Changes to a minibinder for bacterial acylphosphatase

The target is a bacterial acylphosphatase: MKGVHLRIGGKVQGVFFRAFTRDLANSLGICGFVQNEPDGSVTVEAEGPAERIQSFIEGLRTGPPRAKVMTFALEEQPEKGYVGFELRR

The starting design is a 69-residue minibinder: MSELERKIERAKRIFAAVRASGVMSEAMYRYINYYLRKAERDGNEEIIDWALRLLRILERYARERRRSQ

Predicted starting complex, target first:
Amino acid sequence: MKGVHLRIGGKVQGVFFRAFTRDLANSLGICGFVQNEPDGSVTVEAEGPAERIQSFIEGLRTGPPRAKVMTFALEEQPEKGYVGFELRR
Amino acid sequence: MSELERKIERAKRIFAAVRASGVMSEAMYRYINYYLRKAERDGNEEIIDWALRLLRILERYARERRRSQ
Repeated sequence: MKGVHLRIGGKVQGVFFRAFTRDLANSLGICGFVQNEPDGSVTVEAEGPAERIQSFIEGLRTGPPRAKVMTFALEEQPEKGYVGFELRR
Repeated sequence: MSELERKIERAKRIFAAVRASGVMSEAMYRYINYYLRKAERDGNEEIIDWALRLLRILERYARERRRSQ
């Protein structure tokens, strides 16, 4: 099990990014949340098996068709015990 | 058959296989299906390329899931 904290910048709000993230997480069995930030970025916290986390990250770098991911900050973090994947805000 | 038409057919084939594997949520299925149908109608290669990238991620997961069973 691996936990990550992501801060994703670019054209990522108002382009279906949070819903895409939730749907991808549900397909890959990832738990955590996604949230818009006031500065226009998106925060994602995710935990799951390391291979699935890598696939999830690849999917988020791709993003939905209308998004433009320009920055992608990743930090590892301890597991927090998330259940399911929540679309916040 | 054009290069784009071959790419679209490949995307449809991979999409069907990933759907059959059971790894796609219903929401993800509807999302990808919408864009594939729109891209096919519009000849939008960029959207087909996007769909292929996402489908390959899901296909890899489906294969790994089978190995773990």

All structures and binding outcomes here are predictions from modelled complexes, not measurements.

The first step makes two changes in the binder, Ala27 to Gly in helix 2 and Ile47 to Leu in helix 3. Ala27 only grazes target Asp23, as Ile47 does target Pro65. The pair is predicted to improve binding, and both changes are kept. Leu47 settles against Pro65, while binder Ser25 gains a hydrogen bond to the Asp23 backbone and a contact with target Asn26. Losing the methyl may let Ser25 approach more closely, though this step cannot divide the credit.

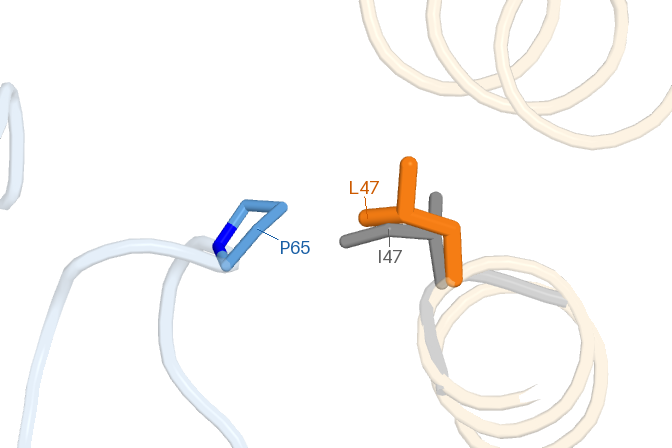
Ile47 to Leu beside target Pro65, with the old side chain gray, the new one orange and the target blue. These views use one predicted model apiece and draw its polar contacts as dashes; the text follows the consensus of the predictions, so the two can differ.

Next comes Tyr61 to His in helix 3, where the tyrosine rests on target Leu28 and Arg52. The modelled interaction gets stronger, and His61 joins the best design so far. The smaller ring keeps both contacts and adds a hydrogen bond to the backbone of target Ser27, while binder Arg60 gains one to target Ser55. The benefit probably comes from adding polar bonds without giving up packing.

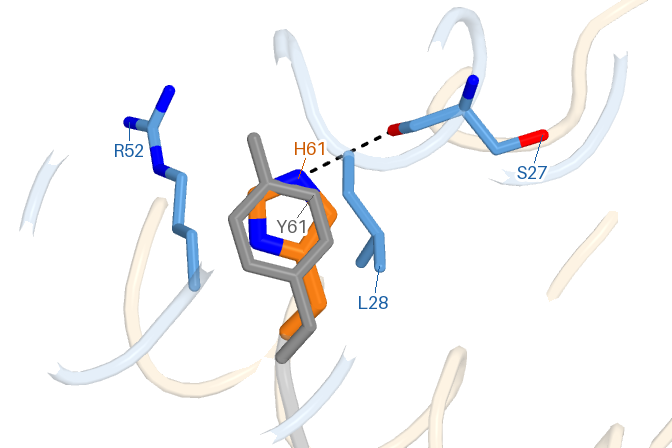
Tyr61 to His, with target Ser27, Leu28 and Arg52.

One turn away, Ile57 to Tyr replaces a side chain lying against target Ser55 and Glu58. This is predicted to impair binding severely and is discarded. The binder can no longer be placed reliably, so there are no new contacts to read. The ring may be too large to fit between the helices.

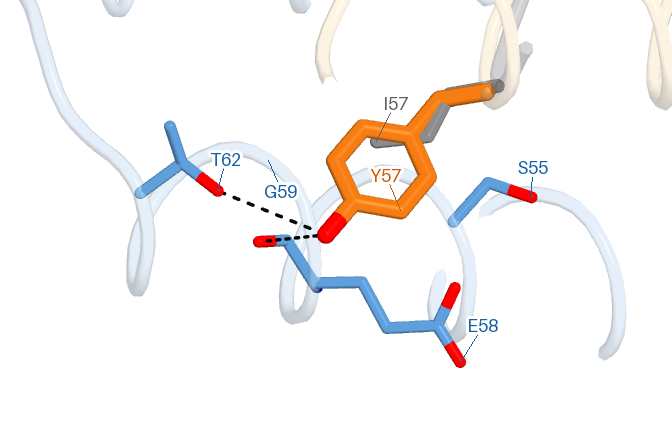
Ile57 to Tyr near target Ser55, Glu58, Gly59 and Thr62.

Trp50 to Val and Arg60 to Leu are tried together in helix 3. The tryptophan hydrogen-bonds to the backbone of target Gly63 and covers Pro64 and Pro65; the arginine bonds to target Ser55 and forms a salt bridge with Glu58. The combination is computed to be strongly unfavorable and is dropped. Val50 just reaches Gly63, Leu60 has no lasting partner, and binder Tyr31 leaves Pro65. Neither new side chain can hydrogen-bond, and either change could account for much of the loss.

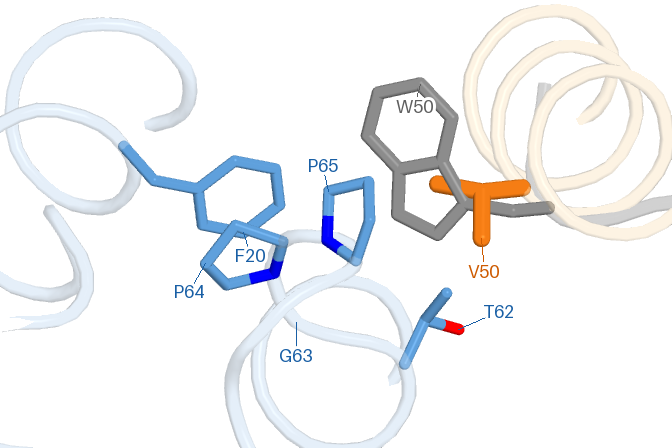
Trp50 to Val beside target Gly63, Pro64 and Pro65.

Leu58 to Ala shortens a helix 3 residue that only brushes target Ser27 and Leu28. The modelled interaction gets much weaker, so leucine stays. Ala58 makes no stable contact, and although binder His61 gains a hydrogen bond to target Arg52, binder Ser25 and Tyr31 lose target Asn26 and Pro64, respectively. These scattered losses suggest that Leu58 helps hold the binding face in shape.

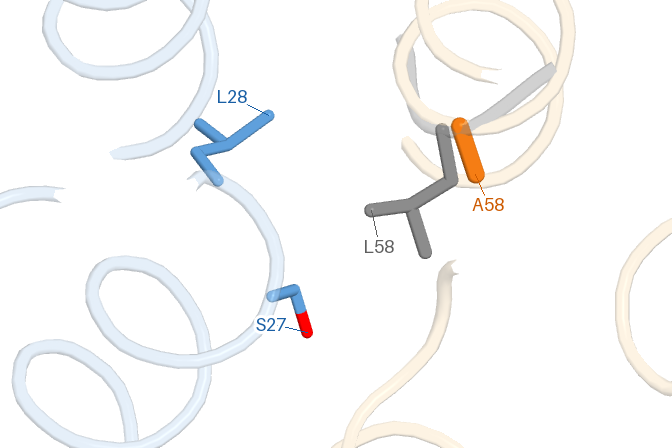
Leu58 to Ala, with target Ser27 and Leu28.

In the loop before helix 2, Met24 to His changes another residue in light contact with target Ser27. It is predicted to be very harmful and is rejected. His24 does lie against Ser27, hydrogen-bonding to both its backbone and side chain, but binder Ser25 loses its bond to target Asp23 and binder Arg60 its bond to target Ser55. Binder Arg65 also comes near the like charge of target Arg52. The local gain seems to cost a better fit elsewhere.

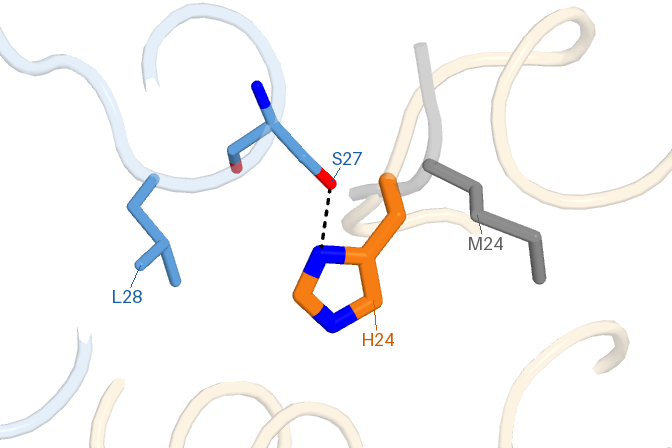
Met24 to His beside target Ser27 and Leu28.

The following step pairs Met28 to Glu with Leu58 to Phe. Met28, in helix 2, nestles among target Phe20, Asp23 and Leu24, while Leu58 skims target Ser27 and Leu28. The pair is predicted to impair binding greatly, and neither is kept. No dependable arrangement of the complex emerges. A carboxylate would plausibly be unwelcome on a greasy patch beside an aspartate, but the bulk of Phe58 could also be responsible.

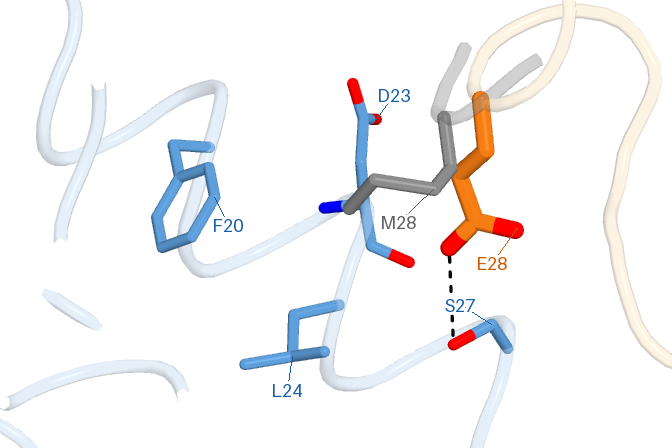
Met28 to Glu among target Phe20, Asp23, Leu24 and Ser27.

Arg60 to Glu reverses the charge of the residue that bonds to target Ser55 and Glu58. The change is computed to be unfavorable, and arginine remains. Glu60 finds no regular partner, presumably because Glu58 now repels it. Binder Arg56 takes up a salt bridge with Glu58, apparently without making up the difference.

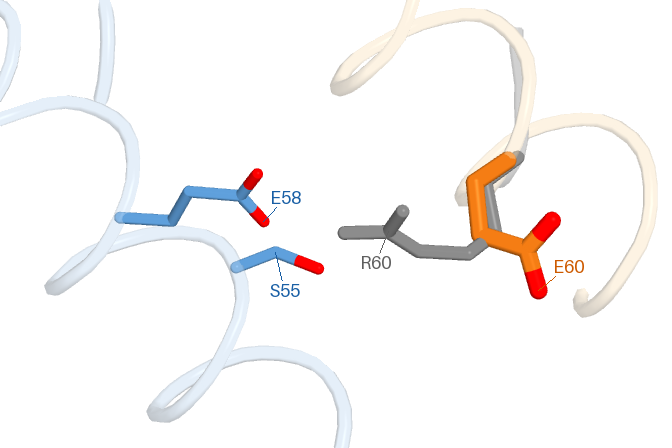
Arg60 to Glu opposite target Ser55 and Glu58.

Gly27 to Ala restores the starting residue where glycine lightly touches target Asp23. The modelled interaction gets weaker, so glycine is retained. Alanine touches Asp23 just as lightly, but binder Ser25 loses its contact with target Asn26 and hydrogen bonds to target Asp23 and Ser27. This isolates a contribution from Gly27, most likely in giving Ser25 the room or backbone geometry it needs.

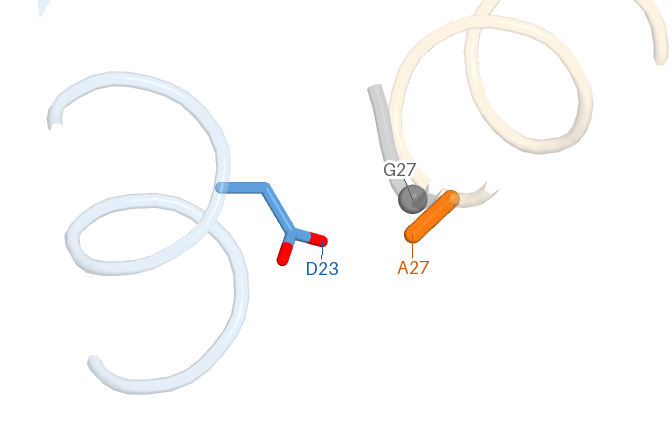
Gly27 to Ala next to target Asp23.

Leu47 to Met alters a helix 3 side chain that leans on target Pro65. It is predicted to be harmful and is set aside. Methionine holds no consistent contact with the target, suggesting that leucine's branched tip suits the proline ring better than a flexible chain does.

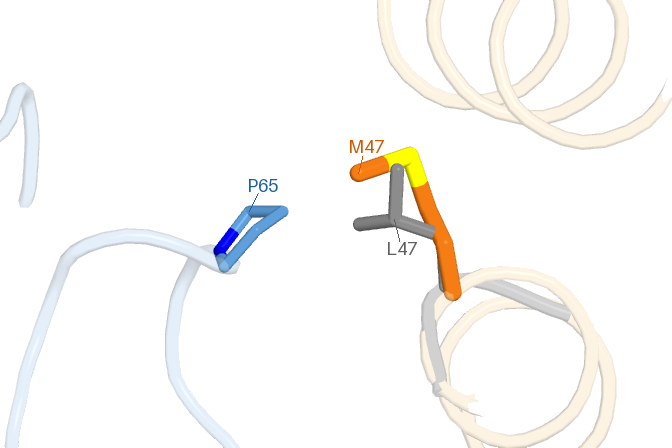
Leu47 to Met beside target Pro65.

Tyr31 to Phe removes the hydroxyl from a helix 2 ring that contacts target Phe20, Pro64 and Pro65. This is predicted to be helpful and becomes part of the best design so far. Phe31 keeps Phe20 and exchanges the prolines for target Phe16. A wholly nonpolar ring probably sits more comfortably against these phenylalanines.

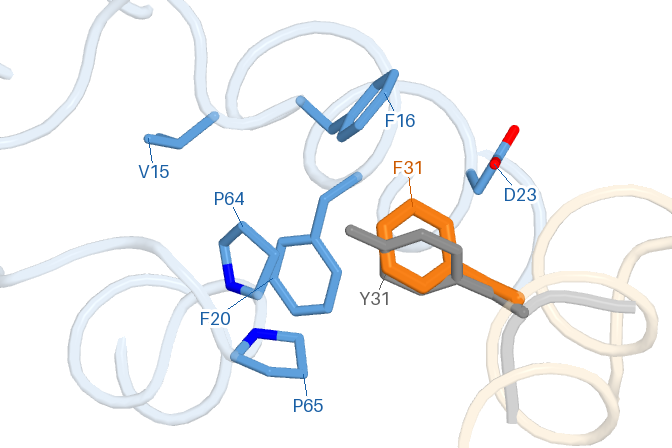
Tyr31 to Phe among target Phe16, Phe20, Pro64 and Pro65.

Met28 to His and Phe31 to Leu then change helix 2 together. Met28 contacts target Phe20, Asp23 and Leu24, and Phe31 meets target Phe16 and Phe20. The result is computed to be highly unfavorable, and both are dropped. The binder's placement becomes uncertain. A polar ring at 28 and a smaller side chain at 31 may both erode the hydrophobic cover over Phe20, but their effects cannot be separated.

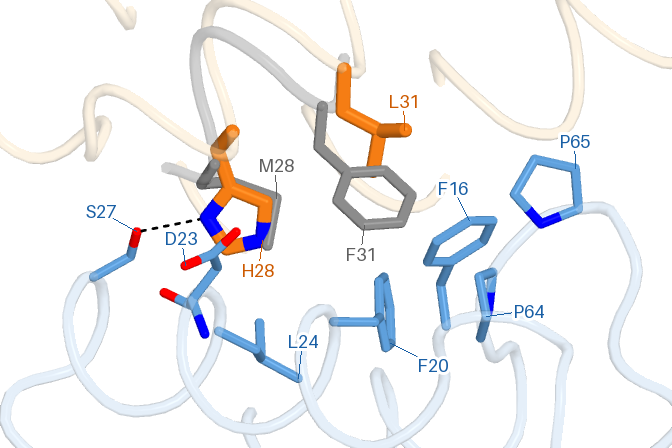
Met28 to His and Phe31 to Leu, with target Phe16, Phe20, Asp23 and Leu24.

Leu54 to Met changes a helix 3 residue lying against target Phe20 and Thr62. It is predicted to be harmless but brings no clear gain, so leucine stays. Met54 keeps Phe20 but not Thr62, and binder Phe31 loses target Phe16. A similarly sized hydrophobic group on Phe20 seems to be sufficient.

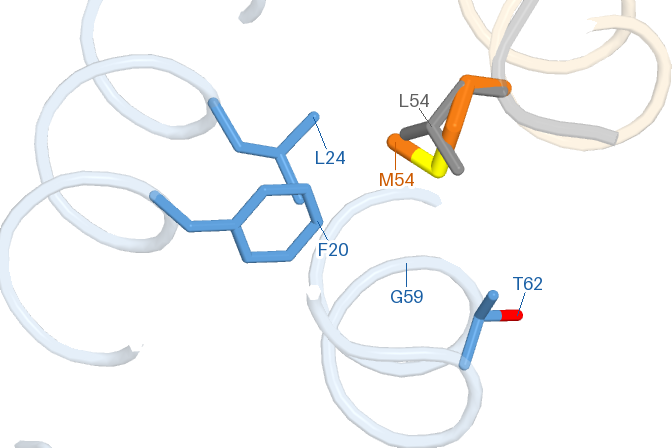
Leu54 to Met near target Phe20, Leu24, Gly59 and Thr62.

Tyr35 to His, in helix 2, comes with Ile57 to Thr. The tyrosine rests on target Pro65, the isoleucine on target Ser55 and Glu58. Together they are predicted to impair binding and are not adopted. His35 keeps Pro65, and Thr57 keeps Ser55 while hydrogen-bonding to Glu58. However, binder Phe31 shifts from target Phe16 to Pro65, binder Leu54 leaves target Thr62, and binder Arg60 loses its bond to Ser55. The smaller, more polar pair may seat the helices less snugly.

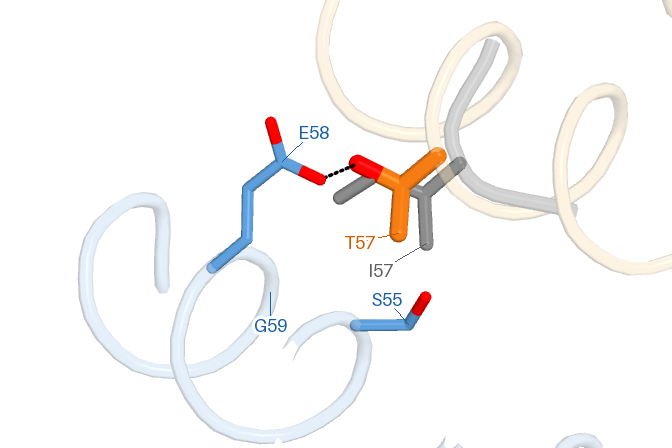
Ile57 to Thr, with target Ser55, Glu58 and Gly59.

Ala17 to Gly falls in helix 1, at a position with no persistent target contact. The modelled interaction is essentially unchanged, and alanine is retained. Glycine does not engage the target either, which probably explains the indifference.

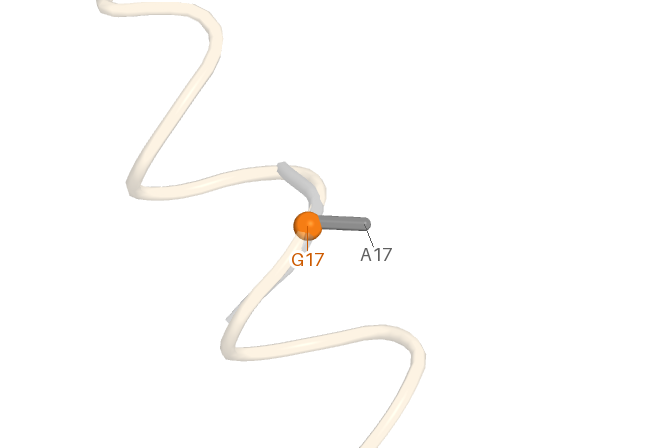
Ala17 to Gly, with no target residue near enough to show.

Trp50 to Ile replaces the indole that spans target Pro64 and Pro65 and bonds to the Gly63 backbone. The modelled interaction gets far weaker, so tryptophan stays. Ile50 holds only Pro65. With no accompanying change, the loss belongs to this position, which likely needs the broad ring, its hydrogen-bond donor or both.

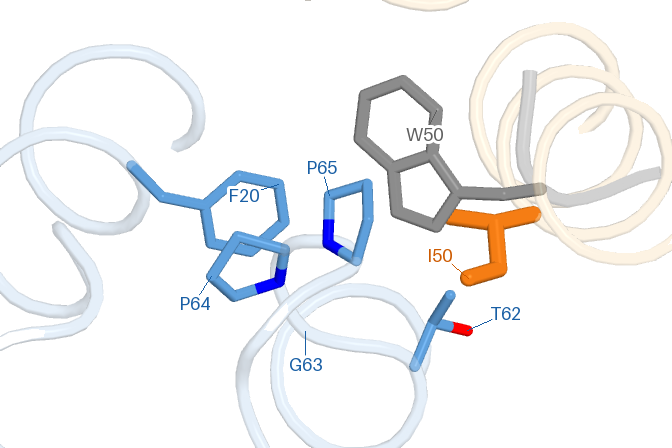
Trp50 to Ile beside target Gly63, Pro64 and Pro65.

Ala17 to Gly and Leu54 to Met are now combined, the former away from the target and the latter at the contact with target Phe20 and Thr62. The pair is computed to be neutral and is not carried forward. Gly17 remains out of contact, and Met54 this time reaches both target residues, supporting the idea that methionine can stand in for leucine here.

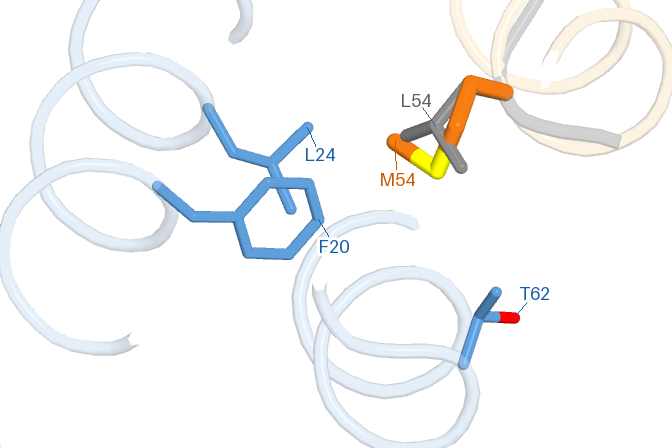
Leu54 to Met, with target Phe20, Leu24 and Thr62.

Val23 to Tyr enlarges a binder loop residue that just reaches target Ser27. It is predicted to impair binding, and valine is kept. Tyr23 lies along target Arg52 and hydrogen-bonds to it, while binder Leu58 and His61 gain packing with target Leu28 and Glu51, respectively. But His61 loses its bond to the Ser27 backbone and binder Leu54 leaves target Thr62, losses that may outweigh the additions.

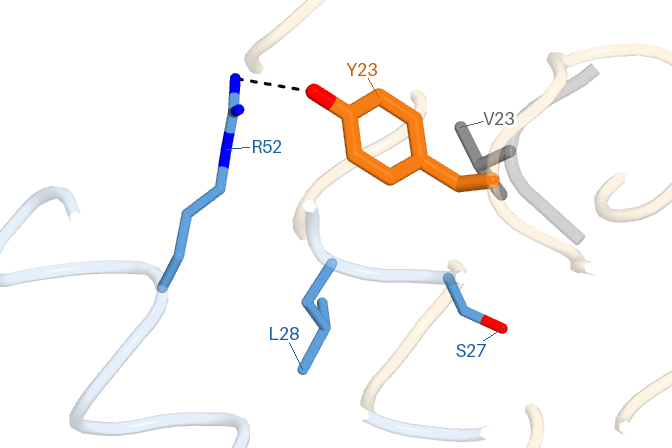
Val23 to Tyr near target Ser27, Leu28 and Arg52.

The best design overall carries Ala27 to Gly, Tyr31 to Phe, Ile47 to Leu and Tyr61 to His. It is predicted to bind far better than the starting design, and its interface is modelled with confidence.

Its sequence is: MSELERKIERAKRIFAAVRASGVMSEGMYRFINYYLRKAERDGNEELIDWALRLLRILERHARERRRSQ

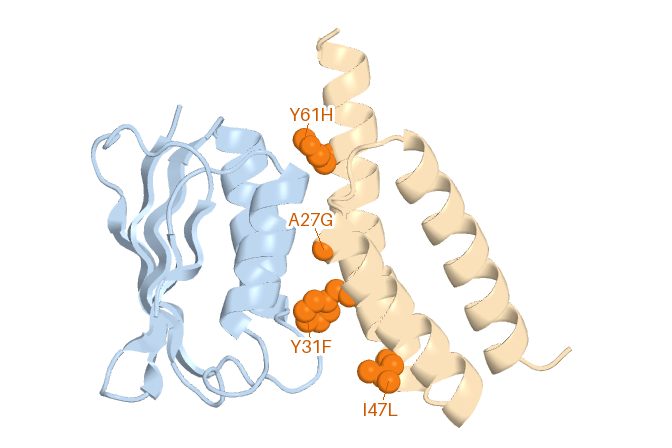
The final complex, with the target pale blue, the binder pale orange and the side chains that differ from the start as orange spheres.

The predictions favor a binder that covers the target's Phe20 patch and neighboring proline loop with hydrophobic side chains. On the binder, that means Met28 and Phe31 over the patch, leucine or methionine at 54, and Tyr35, Leu47 and especially Trp50 along the loop. They also favor well-placed polar groups: binder Ser25, helped by Gly27, against target Asp23 and Ser27; binder His61 at the Ser27 backbone; and a positive binder Arg60 opposite target Glu58. Binder positions 57 and 58 do best with isoleucine and leucine, even though the latter hardly meets the target.

In the binder, the predictions disfavor small aliphatic residues at 50, a bulky ring at 57, truncation at 58, a negative charge at 60 and methionine at 47. Polar residues at 28 are suspect, though tried only alongside other changes. Rings at loop positions 23 and 24 also fare poorly, making new hydrogen bonds while existing ones are lost.